Designing an antibody Fv against Gar1

The target is the H/ACA RNA-protein complex protein Gar1, from the TACK group.

Target sequence: MSPRLVFNWVIVAILRRIGKILSAVPSGHFLASAEHVPKLGTLLFSSSGKELGRVEDVLGPVSSPFLLVRPHSNSVLPGAQLFVKRGRASERRNKIG

Starting Fv, with heavy (H:) and light (L:) chains each numbered sequentially: VH: EVKLLESGGGLVQPGGSLKLSCAASGFTFSDYYMNWVRQAPGKGLEWIGEIDPEGSTINYTPSLKDKFIISRDNAKNTLYLQMIKVRSEDTALYYCVREDDWTDALESWGQGTLVTVSA VL: QAVVTQESALTTSPGETVTLTCRSSTGAVTYKNYANWVQEKPDHLFTGLIGGTINRMPGVPARFSGSLIGDKAALTITGAQTEDEAIYFCALEYNKNLVFGGGTKLTVL

Folding the sequences together gives this model.
Amino acid sequence: MSPRLVFNWVIVAILRRIGKILSAVPSGHFLASAEHVPKLGTLLFSSSGKELGRVEDVLGPVSSPFLLVRPHSNSVLPGAQLFVKRGRASERRNKIG
Amino acid sequence: EVKLLESGGGLVQPGGSLKLSCAASGFTFSDYYMNWVRQAPGKGLEWIGEIDPEGSTINYTPSLKDKFIISRDNAKNTLYLQMIKVRSEDTALYYCVREDDWTDALESWGQGTLVTVSA
Amino acid sequence: QAVVTQESALTTSPGETVTLTCRSSTGAVTYKNYANWVQEKPDHLFTGLIGGTINRMPGVPARFSGSLIGDKAALTITGAQTEDEAIYFCALEYNKNLVFGGGTKLTVL
């Protein structure tokens, strides 16, 4: 059994896929596709839980919404999958990593 | 199965106080935003307020801010609504509502507890 | 203070497409109002259908969809069924405060 699995006092958020990076835009933001419309300011993570950025705006038609992402990392590639952390754990103050 | 059970309603005189409870089960209560909503007889729905998972941030309908106190006890899986100096217009069914953390929908509702304010 | 307005009643038939609307007194409804749709069936049985304008709850039939149409939020039922007869409330968010509309009674004949 992993020591992390018995560390119940450290909250580990469940990552749920919300979309993927499509391209960089001239303002230094990223454009991403989305399957759900999150609230503005929602933190976005990689599949490994690395914080990549936050939702700046929601654009496009309702059938194909796009997110404008304010990056917190320089290492984001087109096709990279985006995740949100669920519940209050996604805003946990004592993050690991 | 998500279950929300409101209690503590009843007859109360104008100017009185009443504390409503909502017992939650079937989910991890401490992970969710919780809401109170009321429905006066023959009227539509009125949002009272919400409380974040930790109980640290509470938002109210501005006109109701001084009439109600929302709190939660995550150890007891219970949401509370303290009603202060009730008036006849506070007569309503009071609902406990769980907000879904994926869709933001007001997904699960209790059956409500009736508060009747009468002299 | 914002007022949220819905049709008071609509009638449709099984198999038809019907659209319920949700208007804001403050201007056009956008994604930033996070439109929320709730169904009330007899004896105060409330169920959330949609949040964040378009985000359908798992288990809600695919015939229910949320959108923005013109300056309003909308709930569209594509291929209405008799069990969809209910009262539908929308709610719009303003500065973290939620305001309900008056509800639309949908009759399916």

Every structure and outcome here is a model's prediction, not an experimental result.

Q: H:Thr57, in CDR-H2, makes no steady contact with the target. Should we prioritize H:T57L when choosing which binders to make?

A: There is no particular reason to, as predicted binding is about the same. Leucine finds no lasting partner either, and we keep the starting design.

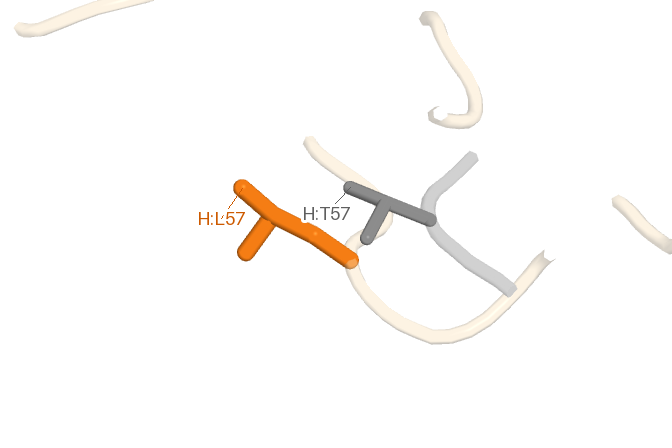
H:T57L, with the old side chain gray and the new one orange; target residues, blue in the close-ups, are too distant to appear here. Throughout, dashed lines are the polar contacts of just the one model drawn; a bond that most other predictions lack is treated as absent in the text.

Q: H:Asp52 has no steady contact, H:Asp104 rests against the target's Lys39, and L:Gly52 grazes Val37 (residues without a prefix are always the target's). Does the H:D52T + H:D104Q + L:G52R variant lose predicted affinity?

A: Yes, a great deal. No reliable bound arrangement emerges. Removing an acid and adding an arginine near Lys39 may create charge repulsion, but we cannot single out one substitution.

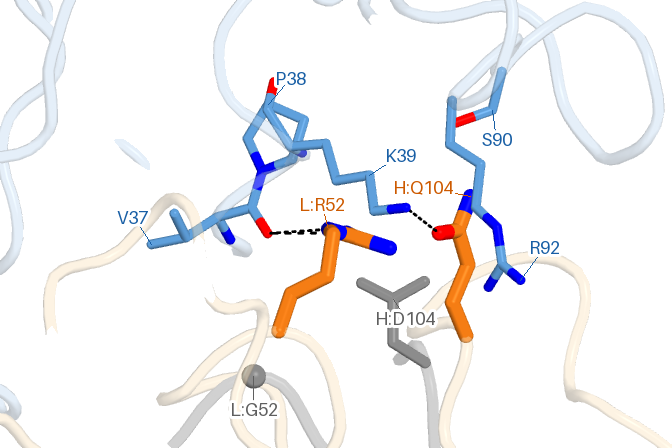
L:G52R + H:D104Q beside target Val37, Pro38, Lys39 and Arg92.

Q: L:Asn55, in CDR-L2, lies against His36 and hydrogen bonds to the backbone of Val37. How would you describe the impact of L:N55V on predicted binding?

A: Strongly negative, most likely. The antibody can no longer be placed with confidence. Valine's side chain cannot form hydrogen bonds, which suggests that this spot needs a polar group.

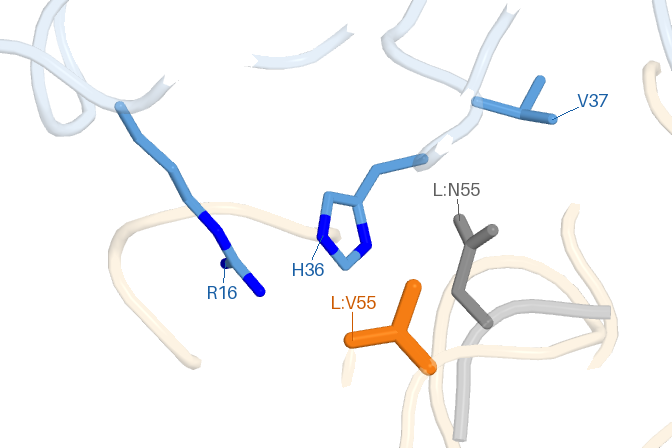
L:N55V with target Arg16, His36 and Val37.

Q: Take the same asparagine, with its contacts to His36 and Val37. Is any binding penalty expected from L:N55T?

A: None; the prediction is a bonus, and this becomes the best design so far. L:Thr55 both touches His36 and hydrogen bonds to it. Threonine is shaped much like valine, so its hydroxyl probably makes the difference.

The antibody also shifts on the target, which may contribute. H:Asp101 gains a salt bridge to Arg86, L:Tyr34 reaches Val37, and L:Tyr31 trades its packing against Val62 for Ser64.

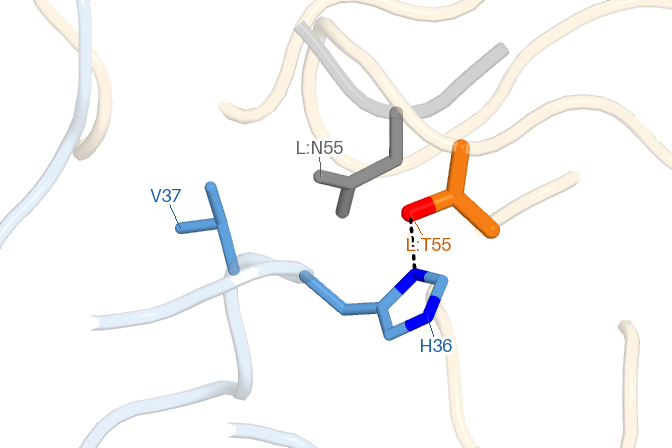
L:N55T with target His36 and Val37.

Q: L:Tyr31, in CDR-L1, now nestles among Val37, Val58, Ser64 and Pro65, and hydrogen bonds to the backbones of Val62 and Ser64. How would you characterise the impact of L:Y31G on the bound state?

A: The modelled bound state is severely destabilised, and no trustworthy complex remains. Glycine has neither a ring to cover this largely nonpolar patch nor a side-chain group to bond with its backbone, so an anchor is probably lost.

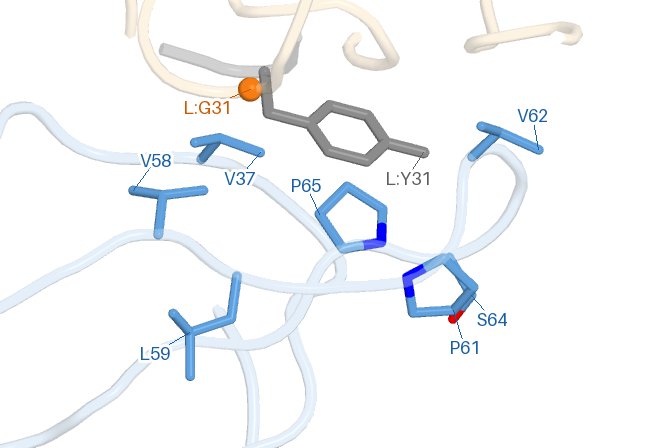
L:Y31G amid target Val37, Val58, Val62, Ser64 and Pro65.

Q: Next door, L:Lys32 leans on Leu40 and forms a salt bridge with Asp57. Should we move L:K32I up the list of binders to make?

A: Not especially; computed binding hardly changes, and the lysine stays. Isoleucine only brushes Leu40, Asp57 and Val58. The antibody shifts, with H:Trp102 leaving His36 and meeting Ile14 and Leu15. Either the salt bridge is worth little or the new contacts make up for it.

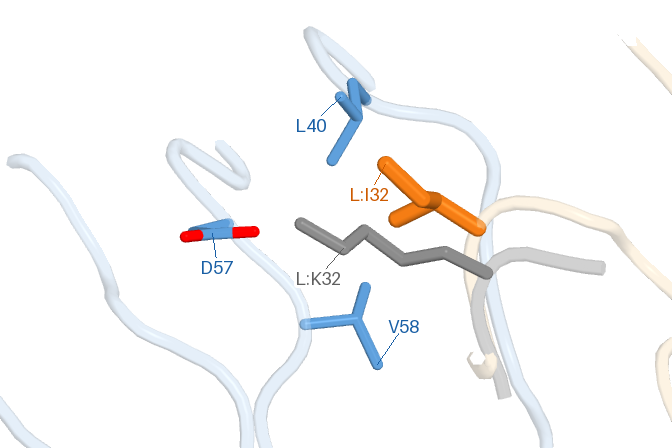
L:K32I near target Leu40, Asp57 and Val58.

Q: H:Asp52, in CDR-H2, still has no regular partner on the target. Does the H:D52A variant lose predicted affinity?

A: No, predicted affinity is roughly preserved. Alanine makes no steady contact either, so this acid seems to matter little to the interface. With nothing gained, we leave it in place.

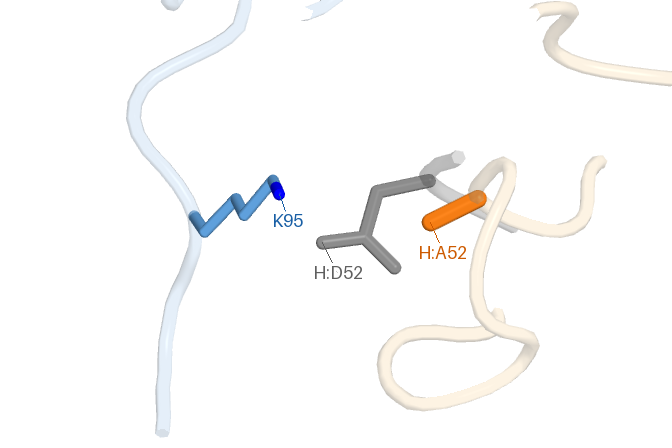
H:D52A with target Lys95.

Q: L:Thr55 sits against His36 and hydrogen bonds to it. What impact on binding would you expect from L:T55Y?

A: A very negative one, according to the prediction, which settles on no convincing complex. Tyrosine has a hydroxyl too, but carries it at the far end of a large ring. Taken with asparagine, valine and threonine, this suggests that the side chain must be both small and polar.

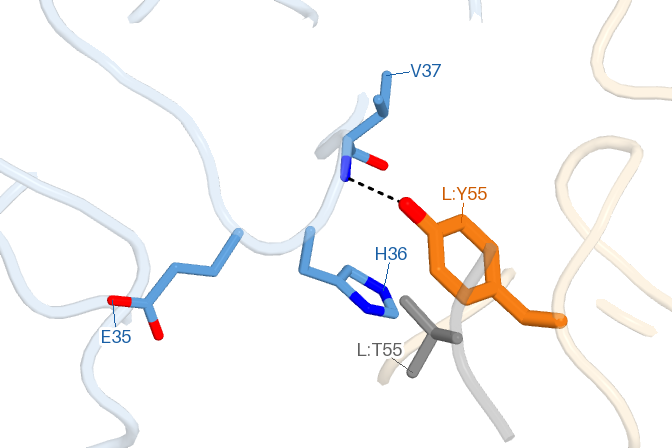
L:T55Y beside target Glu35, His36 and Val37.

Q: H:Tyr33, in CDR-H1, lies against Glu91. Is there any predicted binding penalty from H:Y33K?

A: None, and no bonus either, so the tyrosine stays. You might expect lysine to pair with the glutamate, but it forms no persistent contact. The ring's contact appears dispensable, and a nearby opposite charge does not guarantee a salt bridge.

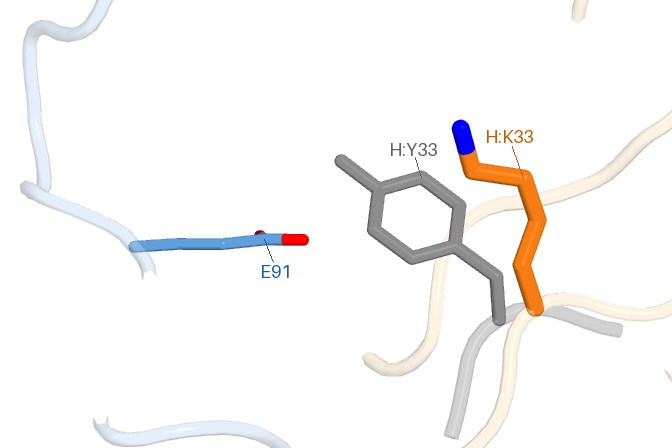
H:Y33K with target Glu91.

Q: Return to L:Tyr31, which touches Val37, Val58, Ser64 and Pro65 and bonds to the backbones of Val62 and Ser64. What does L:Y31H do to the bound state?

A: The predicted bound state is destabilised, though less than with glycine. Histidine keeps Val37, Pro65 and the bond to Val62, but loses Val58 and both interactions with Ser64. The smaller, more polar ring seems to do only part of tyrosine's job.

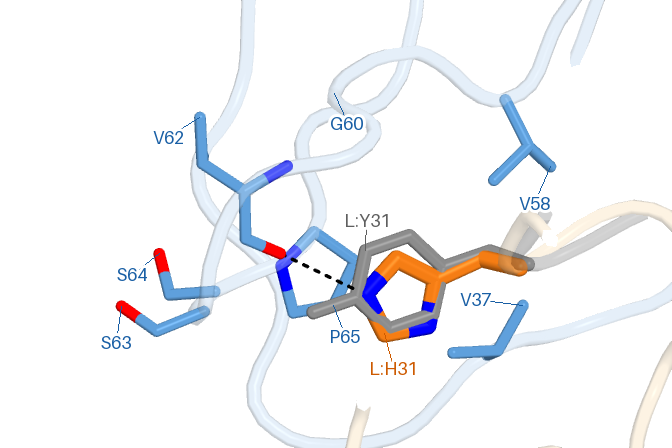
L:Y31H among target Val37, Val58, Val62, Ser64 and Pro65.

Q: L:Ile54, in CDR-L2, contacts His36, Val37 and Pro65. Does L:I54L deserve priority?

A: Nothing argues for it, since expected binding is much the same, and we keep isoleucine. Leucine gives up His36 but holds on to Val37 and Pro65. Either isomer apparently covers these nonpolar residues well enough.

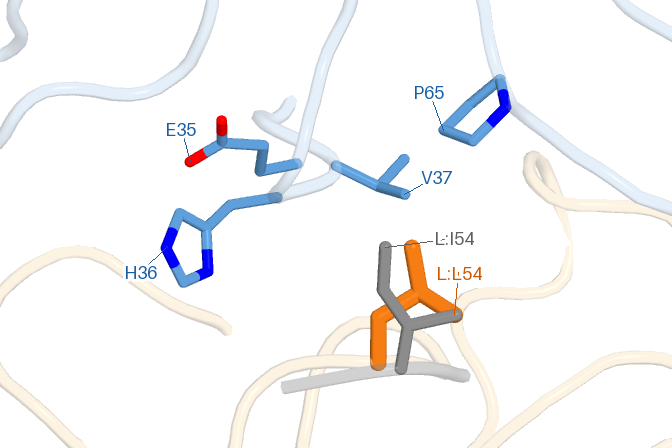
L:I54L with target Glu35, His36, Val37 and Pro65.

Q: L:Lys32 touches Leu40 and pairs with Asp57, while L:Thr55 bonds to His36. L:Tyr34 lies along Val37, Pro38 and Lys39, bonding to the backbones of Pro38 and Leu40. Does L:K32R + L:Y34D + L:T55Y lose predicted affinity?

A: Yes, the computed loss is large, and the binding geometry becomes uncertain. L:T55Y is very damaging alone and could account for this, so we learn little about the other two substitutions.

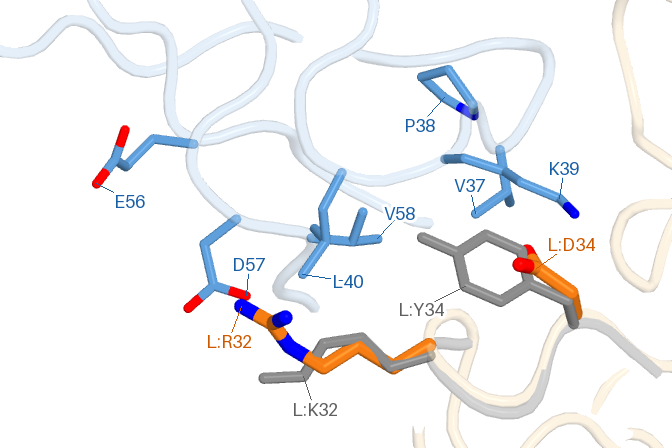
L:Y34D + L:K32R laid onto the earlier design's pose, near target Pro38, Lys39, Leu40 and Asp57.

Q: In CDR-H3, H:Asp101 forms a salt bridge with Arg86 and a backbone-to-backbone hydrogen bond with Gly87. H:Trp102 contacts Arg16, Ile18, His36, Val84 and Arg86, while H:Thr57 has no steady partner. How would you describe the impact of H:T57L + H:D101W + H:W102F?

A: Positive for predicted binding, and all three join L:N55T in the best design so far. H:Trp101 spreads over Arg16, Val84, Lys85 and Arg86, H:Phe102 retains Arg16, His36 and Val84, and H:Leu57 just skims Lys95.

A broad ring can lie against valine and the long stems of basic side chains, which may outweigh the lost salt bridge. Since H:T57L alone is neutral in the starting design, the CDR-H3 pair is the likelier cause, though we cannot divide the credit between them.

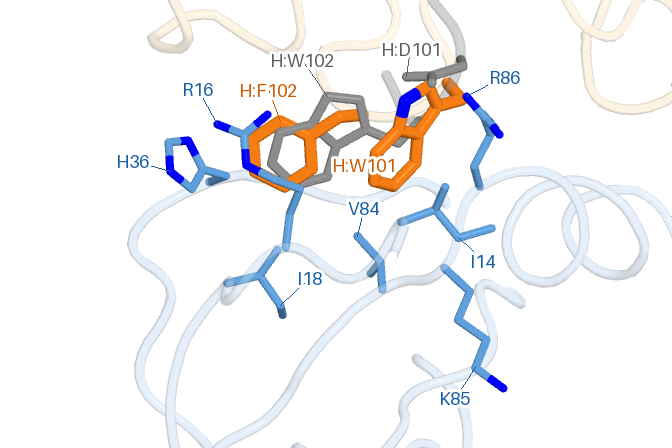
H:D101W + H:W102F with target Arg16, Ile18, His36, Val84, Lys85 and Arg86.

Q: L:Gly52, in CDR-L2, makes only glancing contact with Val37. Would you expect any binding penalty from L:G52I?

A: There is none; it brings a predicted bonus and joins the best design so far. Isoleucine lightly touches His36, Val37, Pro38 and Lys39. Elsewhere, L:Tyr31 and L:Lys32 gain contact with Val58, L:Tyr31 loses Ser64, and L:Tyr34 loses Val37 and its bond to the Pro38 backbone.

These mixed changes do not clearly explain the gain. Perhaps an uncharged side chain fills spare room beside Lys39, where the earlier arginine would bring a like charge.

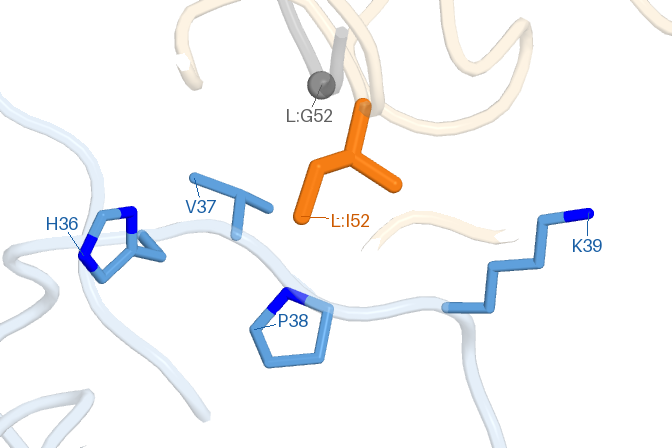
L:G52I beside target His36, Val37, Pro38 and Lys39.

Q: H:Tyr33 now has no steady contact, and H:Phe102 meets Arg16, Ile18, His36 and Val84. L:Tyr31 covers Val37, Val58, Val62 and Pro65 and bonds to the Val62 backbone. How does H:Y33W + H:F102W + L:Y31V affect the bound state?

A: The modelled bound state is greatly destabilised, with no dependable placement of the antibody. L:Y31V is the main suspect, since the other replacements of that tyrosine also hurt and earlier designs tolerate H:Trp102, but this variant does not isolate it.

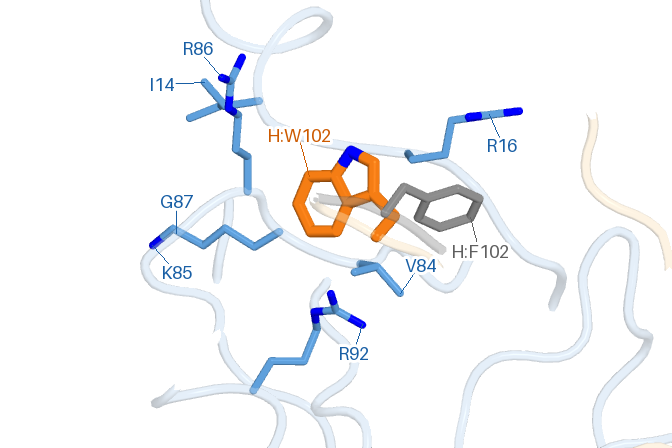
H:F102W laid onto the earlier design's pose, near target Ile14, Arg16, Val84 and Arg86.

Q: H:Tyr32 hydrogen bonds to Arg86, H:Phe102 sits among Arg16, Ile18, His36 and Val84, and H:Thr103 grazes Lys39. Should we prioritize H:Y32N + H:F102H + H:T103P?

A: No, deprioritize it; predicted binding falls sharply, leaving no credible structure to inspect. Asparagine may not reach Arg86, histidine may be too polar for Ile18 and Val84, and proline may distort CDR-H3. Any of these could contribute.

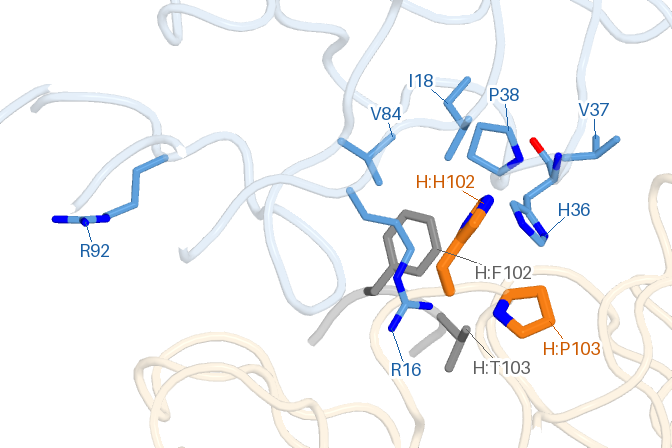
H:F102H + H:T103P with target Arg16, Ile18, His36 and Val84.

Q: H:Asp104 touches Lys39 and forms a salt bridge with Arg92. L:Tyr34 also touches Lys39 and bonds to the Leu40 backbone, while L:Thr55 bonds to His36. Does H:D104G + L:Y34R + L:T55V lose predicted affinity?

A: Yes, heavily, and no well-defined complex is found. We have already seen L:Val55 fare badly as a lone substitution. Removing an acid and placing arginine beside Lys39 may add repulsion, though the effects cannot be separated.

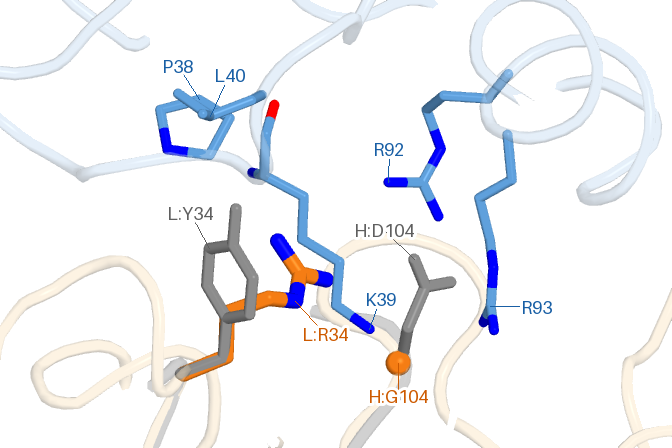
L:Y34R + H:D104G laid onto the earlier design's pose, near target Lys39, Leu40 and Arg92.

The best design overall carries H:T57L + H:D101W + H:W102F + L:G52I + L:N55T. It is predicted to bind far better than the starting design, and its interface is modelled with confidence.

Final sequence: VH: EVKLLESGGGLVQPGGSLKLSCAASGFTFSDYYMNWVRQAPGKGLEWIGEIDPEGSLINYTPSLKDKFIISRDNAKNTLYLQMIKVRSEDTALYYCVREDWFTDALESWGQGTLVTVSA VL: QAVVTQESALTTSPGETVTLTCRSSTGAVTYKNYANWVQEKPDHLFTGLIGITITRMPGVPARFSGSLIGDKAALTITGAQTEDEAIYFCALEYNKNLVFGGGTKLTVL

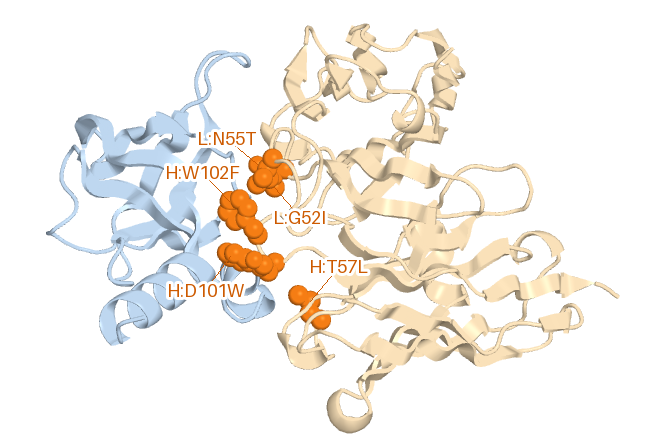
The whole final complex, with the target pale blue, the binder pale orange and the side chains that differ from the start as orange spheres.

So what does Gar1 want from a binder? On the light chain, the predictions favor L:Tyr31, covering the patch around Val37, Val58 and Pro65 while bonding to the Val62 backbone. They also favor a small hydrogen-bonding side chain beside His36, with L:Thr55 the best of those tried, and the nonpolar L:Ile52 against the same target loop. On the heavy chain, they favor the aromatic pair H:Trp101 and H:Phe102, introduced together, over Arg16 and Val84.

Polar contacts surround these positions. H:Glu54 pairs with Arg88, H:Asp104 with Arg92 and L:Glu93 with Lys39, while H:Tyr32 bonds to Arg86 and L:Tyr34 to the Leu40 backbone, though none of these is tested alone. The single substitutions tried at H:Tyr33, H:Asp52, H:Thr57, L:Lys32 and L:Ile54 make little difference.

The predictions argue against shrinking L:Tyr31 and against replacing L:Thr55 with a nonpolar or bulky residue. More tentatively, because the evidence comes from combined substitutions, they discourage extra positive charge near Lys39 and putting histidine and proline in place of H:Phe102 and H:Thr103.